A helical minibinder against a PAAR domain-containing protein

The binder covers a surface of a PAAR domain-containing protein from Oxalobacteraceae that is built mostly from loops, with short strands and a helical tail alongside. The binder has 93 residues and three helices, the second of which lies across this surface. All structures here are computed, as is every verdict on whether a swap strengthens, weakens or maintains binding.

Target: MGERAIIRQGDRTSHGGTVVEGHPFLLIYGKPAAGAGHKVHCPRCPGNVVIVEGAVNATMMGVRVAVEGMKTSCGATLIASQITATIECGSGFTTAPSTAAPVASAATKVDPSVKTLSRLV

Starting binder: SPLMSKKQLKKRVKKFIKKVIKELKNRKFKSKKEFKNYAKLVAQTMNEFGKQYKKITGKKHGEEGFDFFSDPELAQMKKDMKKSFKNQLKMLQ

In silico complex, binder last:
């Protein structure tokens, strides 16, 4: 129920902008995942725009991963381009429920145990 | 992203696994949910490396070298990473 789609480099914003930065080692279907502090191009807003929200329970390699519905510094909303790779956002200070329909979990089998990693090939 | 060489991909995978092991050793995960999210992110990236490897080599299932992690160095590093995940899971139990 709290599963939200991961934002990646190349994803759009509600201002018609584009996420232009992501962490190159954190790949979601071939594109770098984006998070708090990553750069955004915004065609409508002056100055440097960055992602200002990230999931409090999904930090990896210094990146608090951003999910659909999170905000940029210019107030734009991030729009995910994929629905399958999600993280669970239980309560994040930055994760107010959207009035838009939440992304239904298309979750892969997720077991944080070693069994999940034993299927990496 | 641009197609990289087999050697470049191996170097990148080694760097990724080392970073994951370091983070697992030095970080306190505060909940099973946080650990589950972390494991999901690692798995997604590792699967992408496997896909890139197959694309670079063109190898078919059953051919020698088809499985990227049959490389002895990478196999050992993957095993070390699994051990680090096991250790972290014990601390959460």
């Amino acid at each position: 129920m709290g599963e939200r789609a991961i934002i990646r480099q190349g994803d759009r914003t509600s201002h018609g902008g584009t996420v232009v930065e992501g962490h190159p080692f954190l790949l979601i279907y071939g594109k770098p995942a984006a998070g708090a502090g990553h750069k955004v191009h915004c065609p409508r807003c002056p100055g440097n725009v960055v992602i200002v929200e990230g999931a409090v329970n999904a930090t990896m390699m210094g990146v608090r991963v951003a999910v659909e519905g999170m905000k940029t510094s210019c107030g734009a909303t991030l729009i995910a381009s994929q629905i399958t790779a999600t993280i669970e956002c239980g309560s994040g200070f930055t994760t107010a429920p959207s009035t838009a329909a939440p992304v239904a979990s298309a979750a892969t089998k997720v077991d944080p145990s070693v069994k999940t990693l034993s299927r990496l090939v | 992203s641009p197609l990289m060489s087999k050697k470049q991909l191996k170097k990148r995978v080694k760097k990724f696994i080392k970073k994951v092991i370091k983070e697992l050793k030095n970080r306190k995960f505060k909940s099973k949910k946080e650990f589950k999210n972390y494991a999901k992110l690692v798995a997604q990236t590792m699967n992408e490396f496997g896909k890139q490897y197959k694309k670079i080599t063109g190898k078919k299932h059953g051919e020698e070298g088809f499985d990227f992690f049959s490389d002895p160095e990478l196999a050992q590093m993957k095993k070390d990473m699994k051990k680090s995940f096991k250790n972290q899971l014990k601390m959460l139990q």

The first candidate swaps the binder's phenylalanine 35 to leucine, in helix 2, and phenylalanine 85 to leucine, in helix 3. It ranks better than the start. Phe35 rests on the target's Pro112, whereas Leu35 only grazes Ser113; Leu85 keeps the contact with target Leu117. The binder shifts its position, but the contacts do not explain the gain. Both leucines carry forward.

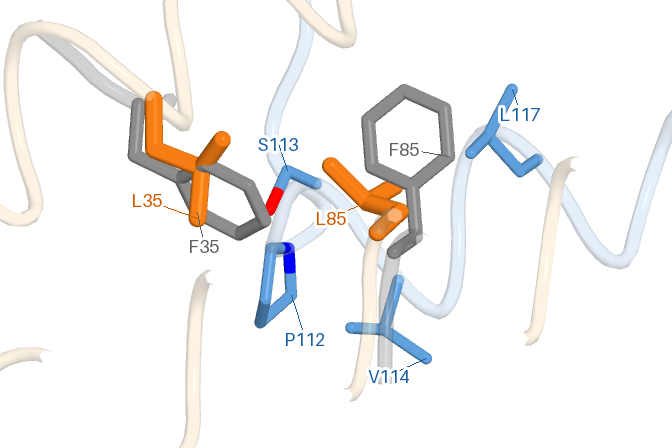
Phenylalanines 35 and 85 to leucine near target Pro112, Ser113 and Leu117, with old side chains gray, new ones orange and target residues blue. Only one of the repeated predictions is pictured each time, with dashes for its possible hydrogen bonds; the text counts only contacts that most of the models share.

Valine 20 to isoleucine in helix 1, with valine 42 to isoleucine in helix 2, ranks about level with the best design so far. Ile20 presses on the target's Met60 and Met61, which valine hardly reaches. Ile42, however, loosens from Met60 and leaves target Leu117. The effects may cancel, and neither swap is kept.

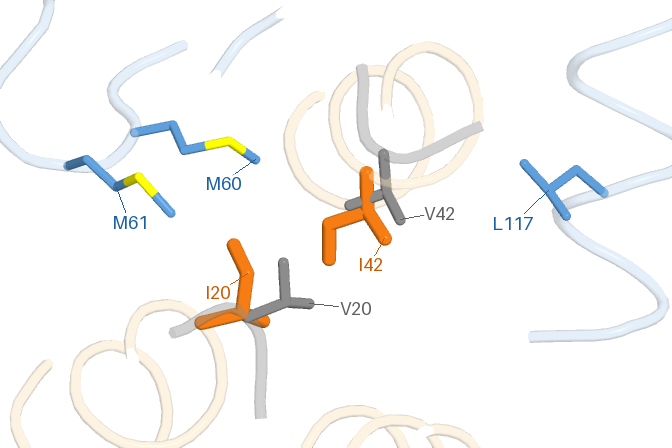
Valines 20 and 42 to isoleucine, with target Met60, Met61 and Leu117.

Next come lysine 36 to threonine and asparagine 37 to tyrosine, both in helix 2. This candidate ranks far worse. Either residue at 36 barely meets the target. Asn37, though, hydrogen-bonds to the backbone of target Asn57 and Glu88 and packs against Ala58 and Ile87. Tyrosine retains Ile87 and Glu88 and bonds to Glu3, but loses Asn57 and Ala58. A compact amide probably bridges this loop and strand as a bulky ring cannot.

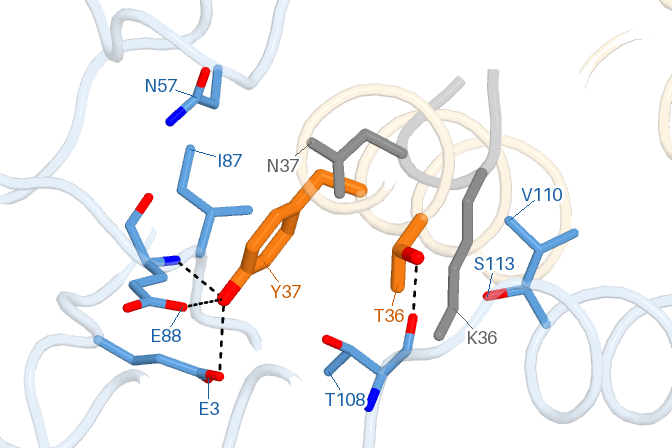
Lysine 36 to threonine and asparagine 37 to tyrosine, with target Glu3, Asn57, Ile87, Glu88 and Ser113.

With phenylalanine 16 to leucine in helix 1 and phenylalanine 69 to leucine in a loop, the design ranks worse. Phe16 spans the target's Phe25, Met60 and Met61, while leucine reaches only Phe25, and the binder shifts. Position 69 has no lasting target contact either way, so the lost packing between ring and methionines is the likelier cause.

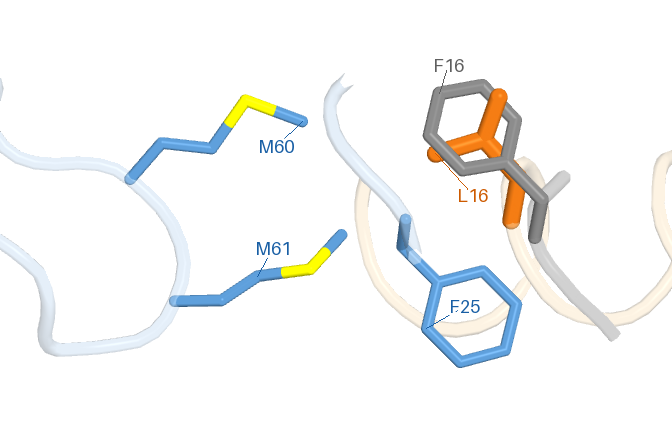
Phenylalanine 16 to leucine, with target Phe25, Met60 and Met61.

Glutamate 34 to valine and glutamate 48 to methionine, both in helix 2, give a far worse ranking. Glu34 normally lies against target Asn57, and Glu48 packs on target Leu27 and Gly30 and hydrogen-bonds to the Gly30 backbone. Both replacements remove polar groups, but the complex cannot be modelled reliably, so the cause stays open.

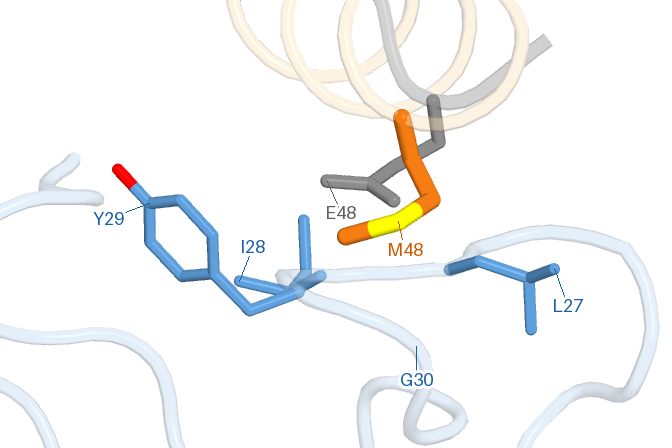
Glutamate 48 to methionine, with target Leu27, Ile28, Tyr29 and Gly30.

Lysine 33 to leucine in helix 2, paired with lysine 78 to methionine in helix 3, leaves the ranking essentially unchanged. Leu33 lies against target Asn57 and Glu88, as lysine does. Met78 gives up lysine's contacts with target Leu120 and Val121, including a backbone hydrogen bond. The binder shifts and its Leu41 gains target Leu26 and Ile87, perhaps compensating. Both lysines stay.

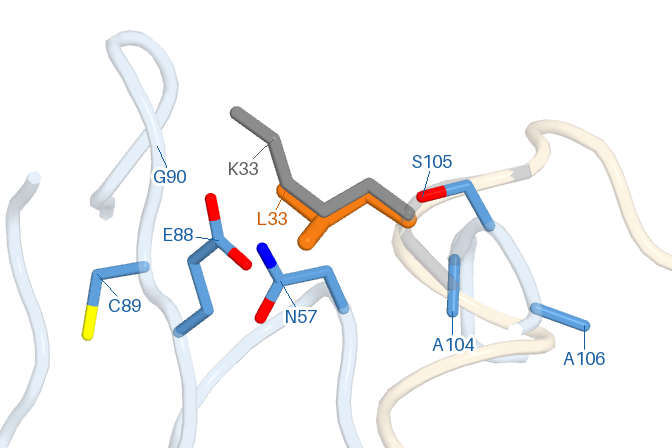
Lysine 33 to leucine near target Asn57 and Glu88, with the old binder laid onto the new pose.

The next candidate combines lysine 15 to arginine with phenylalanine 16 to leucine, and ranks far worse. Arg15 keeps lysine's contact with target Phe25, while Leu16 again loses both target methionines. That repetition strengthens the case for a ring at 16, although the contacts do not show why this drop is larger.

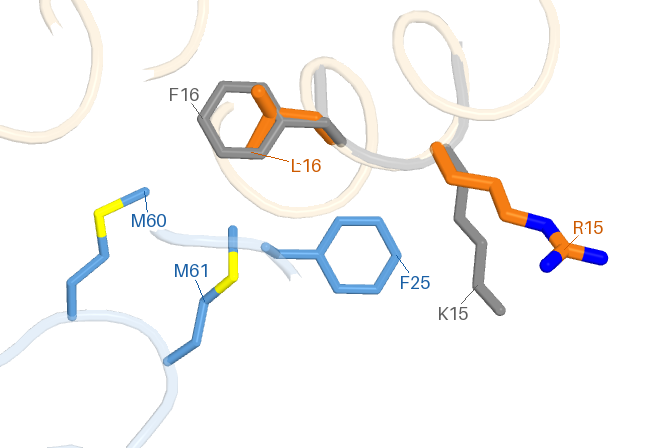
Lysine 15 to arginine and phenylalanine 16 to leucine, with target Phe25, Met60 and Met61.

Swapping asparagine 37 to histidine and leucine 41 to valine also ranks far worse. No dependable bound arrangement emerges. Histidine may not reproduce the amide's backbone bonds, and the shorter valine may fall short of target Met60 and Val65, where Leu41 packs. Either could be responsible.

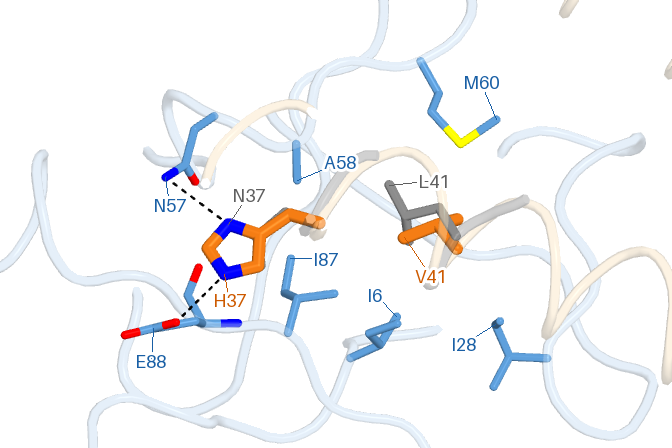
Asparagine 37 to histidine and leucine 41 to valine, with target Asn57, Met60, Ile87 and Glu88.

Tyrosine 38 to phenylalanine and threonine 45 to isoleucine, in helix 2, rank worse together. Either ring at 38 rests on target Met60. Thr45 packs on target Leu27 and hydrogen-bonds to its backbone, whereas isoleucine, also branched but lacking a hydroxyl, packs on Leu26 instead. The missing bond is a plausible cause, since backbone groups covered at an interface need polar partners.

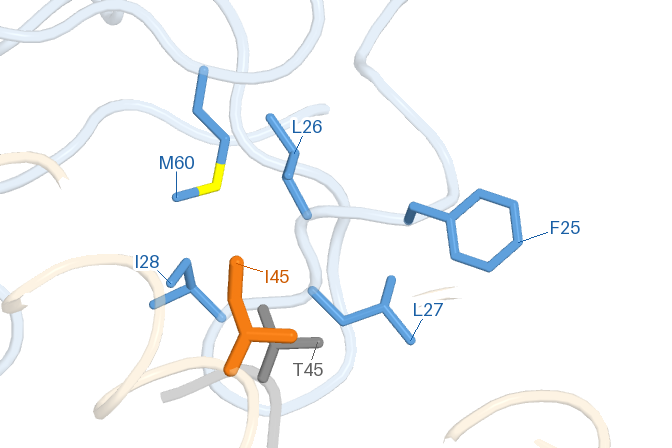
Threonine 45 to isoleucine, with target Leu26, Leu27 and Ile28.

Glutamine 44 to phenylalanine comes with glutamate 48 to serine, one helical turn away, and the candidate ranks better. Gln44 touches only target Ile28; Phe44 also reaches Ile6, Ala85 and Val114, a nonpolar group. Glu48 bonds to the backbone of target Gly30, while Ser48 bonds to that of Leu27, Tyr29 and Gly30 as the binder shifts. Either swap could supply the gain, and both join the best design so far.

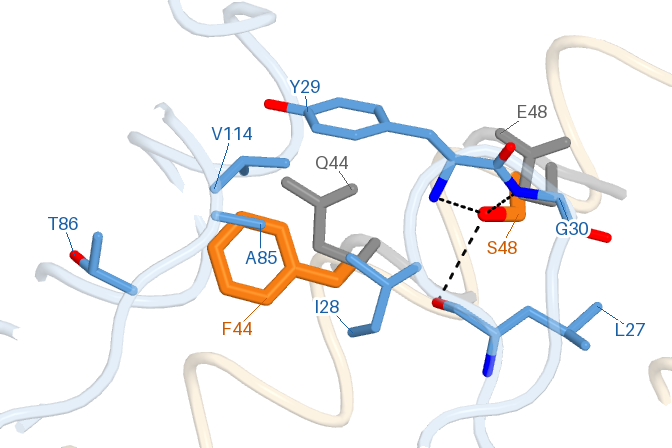
Glutamine 44 to phenylalanine and glutamate 48 to serine, with target Leu27, Ile28, Tyr29, Gly30, Ala85 and Val114.

Returning phenylalanine 44 to glutamine, alongside lysine 83 to glutamine in helix 3, makes little difference to the ranking. Gln44 holds target Ile28 and Ala85 but loses Ile6 and Val114, and position 83 has no steady contact. The ring thus appears dispensable, suggesting that Ser48 supplies much of the preceding gain. The best design so far keeps Phe44 and Lys83.

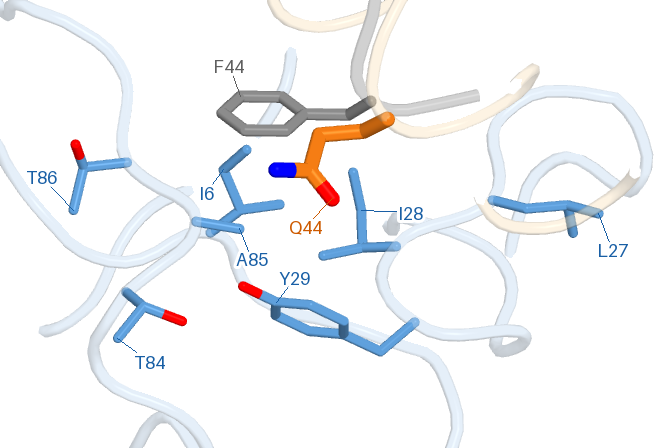
Phenylalanine 44 to glutamine, with target Ile6, Ile28 and Ala85.

When phenylalanine 44 to glutamine is paired with threonine 45 to methionine, the result ranks far worse. Since Gln44 is tolerated in the previous candidate, suspicion falls on Met45. It spreads over target Phe25, Leu26 and Leu27, but loses the bonds that threonine's side chain and backbone make to the Leu27 backbone. The binder's Ser48 also releases Tyr29 and Gly30. Broader packing apparently cannot replace these hydrogen bonds.

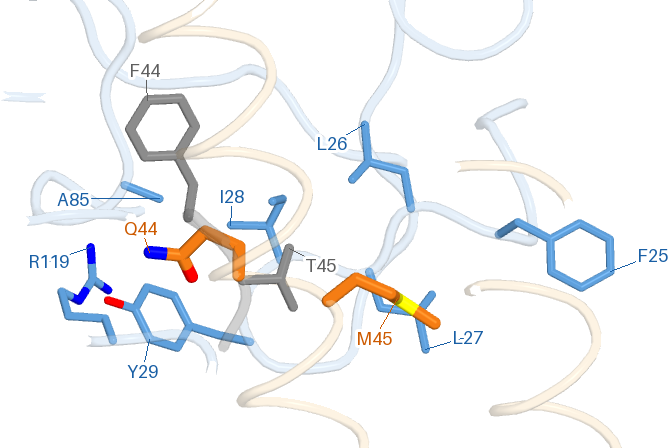
Phenylalanine 44 to glutamine and threonine 45 to methionine, with target Phe25, Leu26, Leu27, Ile28 and Ala85.

Alanine 43 to methionine in helix 2 and lysine 82 to valine in helix 3 rank about the same as the best design so far. Position 43 trades target Leu117 for Val114 and Ser118, and position 82 trades Leu120 for Thr116. The target's helical tail seems to accept varied partners. Neither swap is retained.

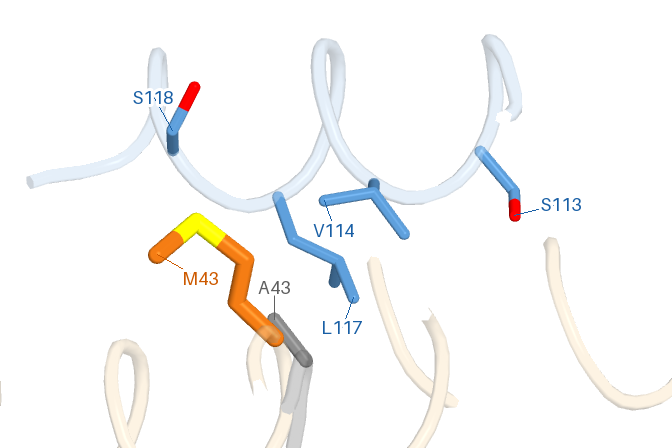
Alanine 43 to methionine, with target Val114, Leu117 and Ser118.

A far worse ranking follows glutamate 34 to aspartate with tyrosine 38 to glutamate. Asp34 still touches target Asn57 and Glu38 still touches Met60, so the partners alone do not explain it. One possibility is that a carboxylate, which is costly to shield from water, makes a poor cover for methionine compared with a ring.

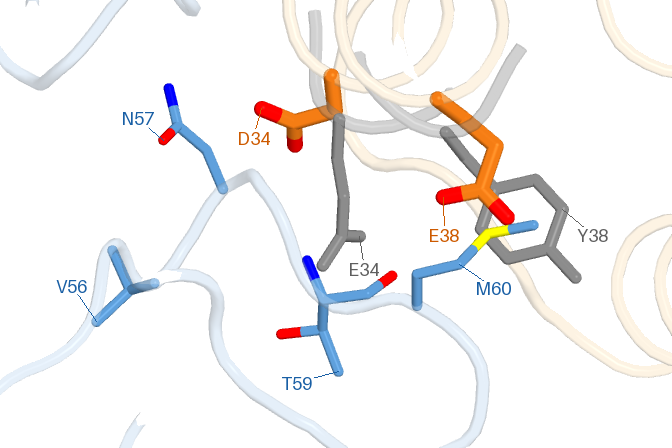
Glutamate 34 to aspartate and tyrosine 38 to glutamate, with target Asn57 and Met60.

Phenylalanine 44 to lysine plus threonine 45 to isoleucine ranks far worse. Lys44 retains only target Ala85 and brings a charge toward a nonpolar patch. Ile45 packs on target Leu26 and Ile28 with no bond to Leu27. The binder shifts, and its Arg12 and Phe16 leave target Phe25. Lysine may contribute, but losing threonine again accompanies a decline.

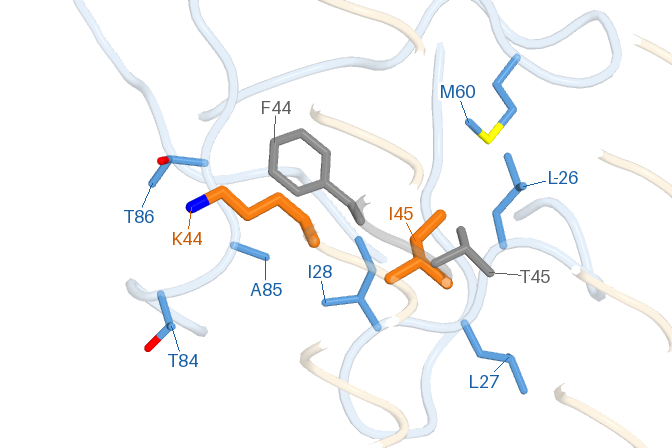
Phenylalanine 44 to lysine and threonine 45 to isoleucine, with target Leu26, Leu27, Ile28 and Ala85.

The ranking holds steady with arginine 27 to lysine, in the loop after helix 1, and lysine 33 to leucine. Lys27 only brushes target Thr59, whose backbone arginine bonds to. Leu33 forfeits a salt bridge with target Glu88 but packs on Glu88 and Asn57. Neither polar link seems essential, and the swaps are set aside.

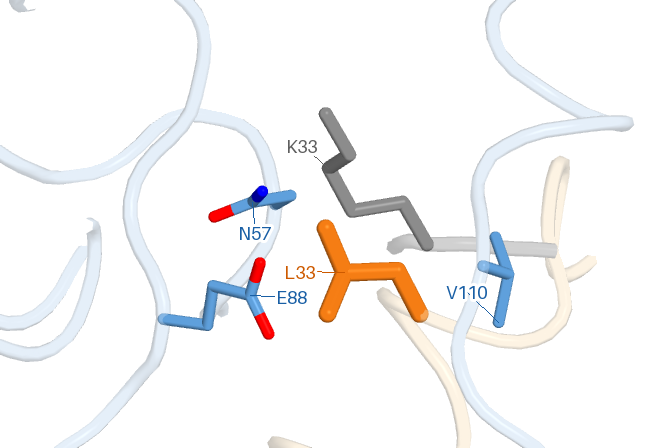
Lysine 33 to leucine, with target Asn57 and Glu88.

Arginine 12 to tyrosine in helix 1, with lysine 51 to methionine in helix 2, likewise ranks about the same. Tyrosine takes over both of arginine's roles, bonding to the backbone of target Pro24 and packing on Phe25, so a charge seems unnecessary here. Position 51 makes no stable contact. The best design so far stands.

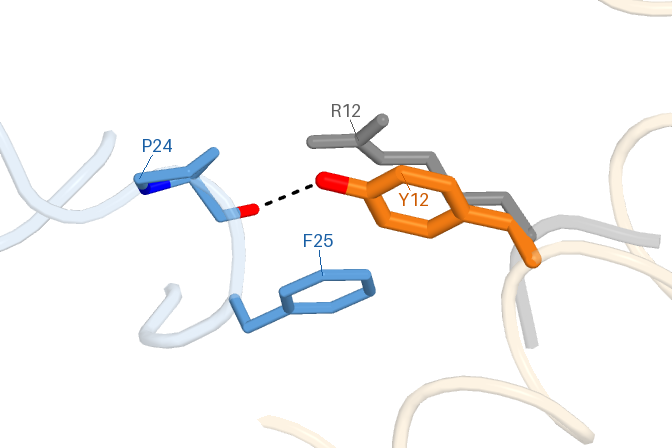
Arginine 12 to tyrosine, with target Pro24 and Phe25.

With lysine 33 to phenylalanine and serine 48 to asparagine, the candidate ranks worse. Phe33 loses the salt bridge and packs on target Asn57 and Glu88, like the tolerated leucine. Asn48 keeps the bond to the backbone of target Gly30 but loses those to Leu27 and Tyr29. This points toward position 48, where a small hydroxyl probably fits the loop more closely than an amide.

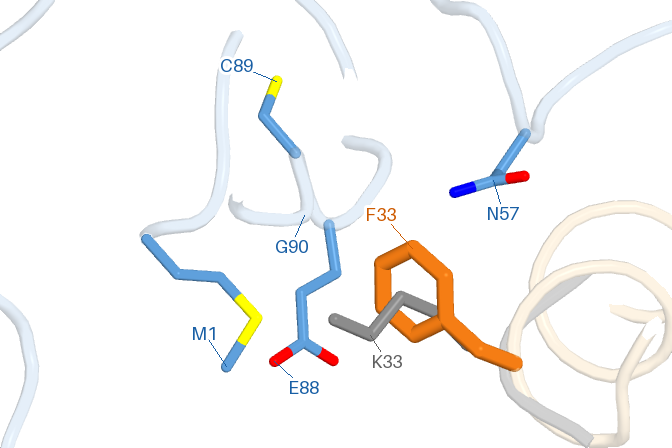
Lysine 33 to phenylalanine, with target Asn57 and Glu88.

The best design overall carries Leu35, Phe44, Ser48 and Leu85. It ranks far better than the start, and its interface is predicted with confidence.

Final binder: SPLMSKKQLKKRVKKFIKKVIKELKNRKFKSKKELKNYAKLVAFTMNSFGKQYKKITGKKHGEEGFDFFSDPELAQMKKDMKKSLKNQLKMLQ

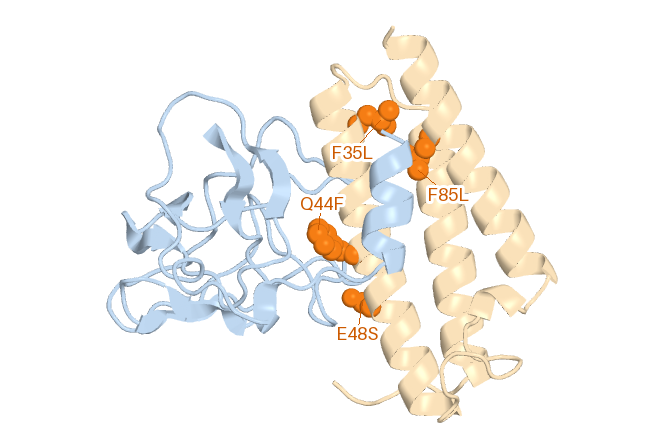
The final complex, with the target pale blue, the binder pale orange and side chains that differ from the start as orange spheres.

The predictions favor a binder whose second helix offers compact polar side chains to the target's backbone. Binder Thr45 and Ser48 serve the loop from Leu27 to Gly30, and Asn37 bridges Asn57 and Glu88. Around these, the predictions favor nonpolar cover: Phe16 across target Phe25, Met60 and Met61, a ring at 38 on Met60, and Leu41 against Leu26, Met60 and Val65. Leucines at 35 and 85 are favored as a pair. Position 44 accepts phenylalanine or glutamine, and positions 12, 27, 33, 43 and 82 allow some variety.

Because the swaps come in pairs, individual assignments remain inferences. With that caution, the predictions argue against rings at 37, nonpolar replacements at 45, larger residues at 48, smaller ones at 16 or 41, and charges at 38 or 44. Above all, they favor keeping the hydrogen bonds of positions 37, 45 and 48 over trading them for more hydrophobic contact.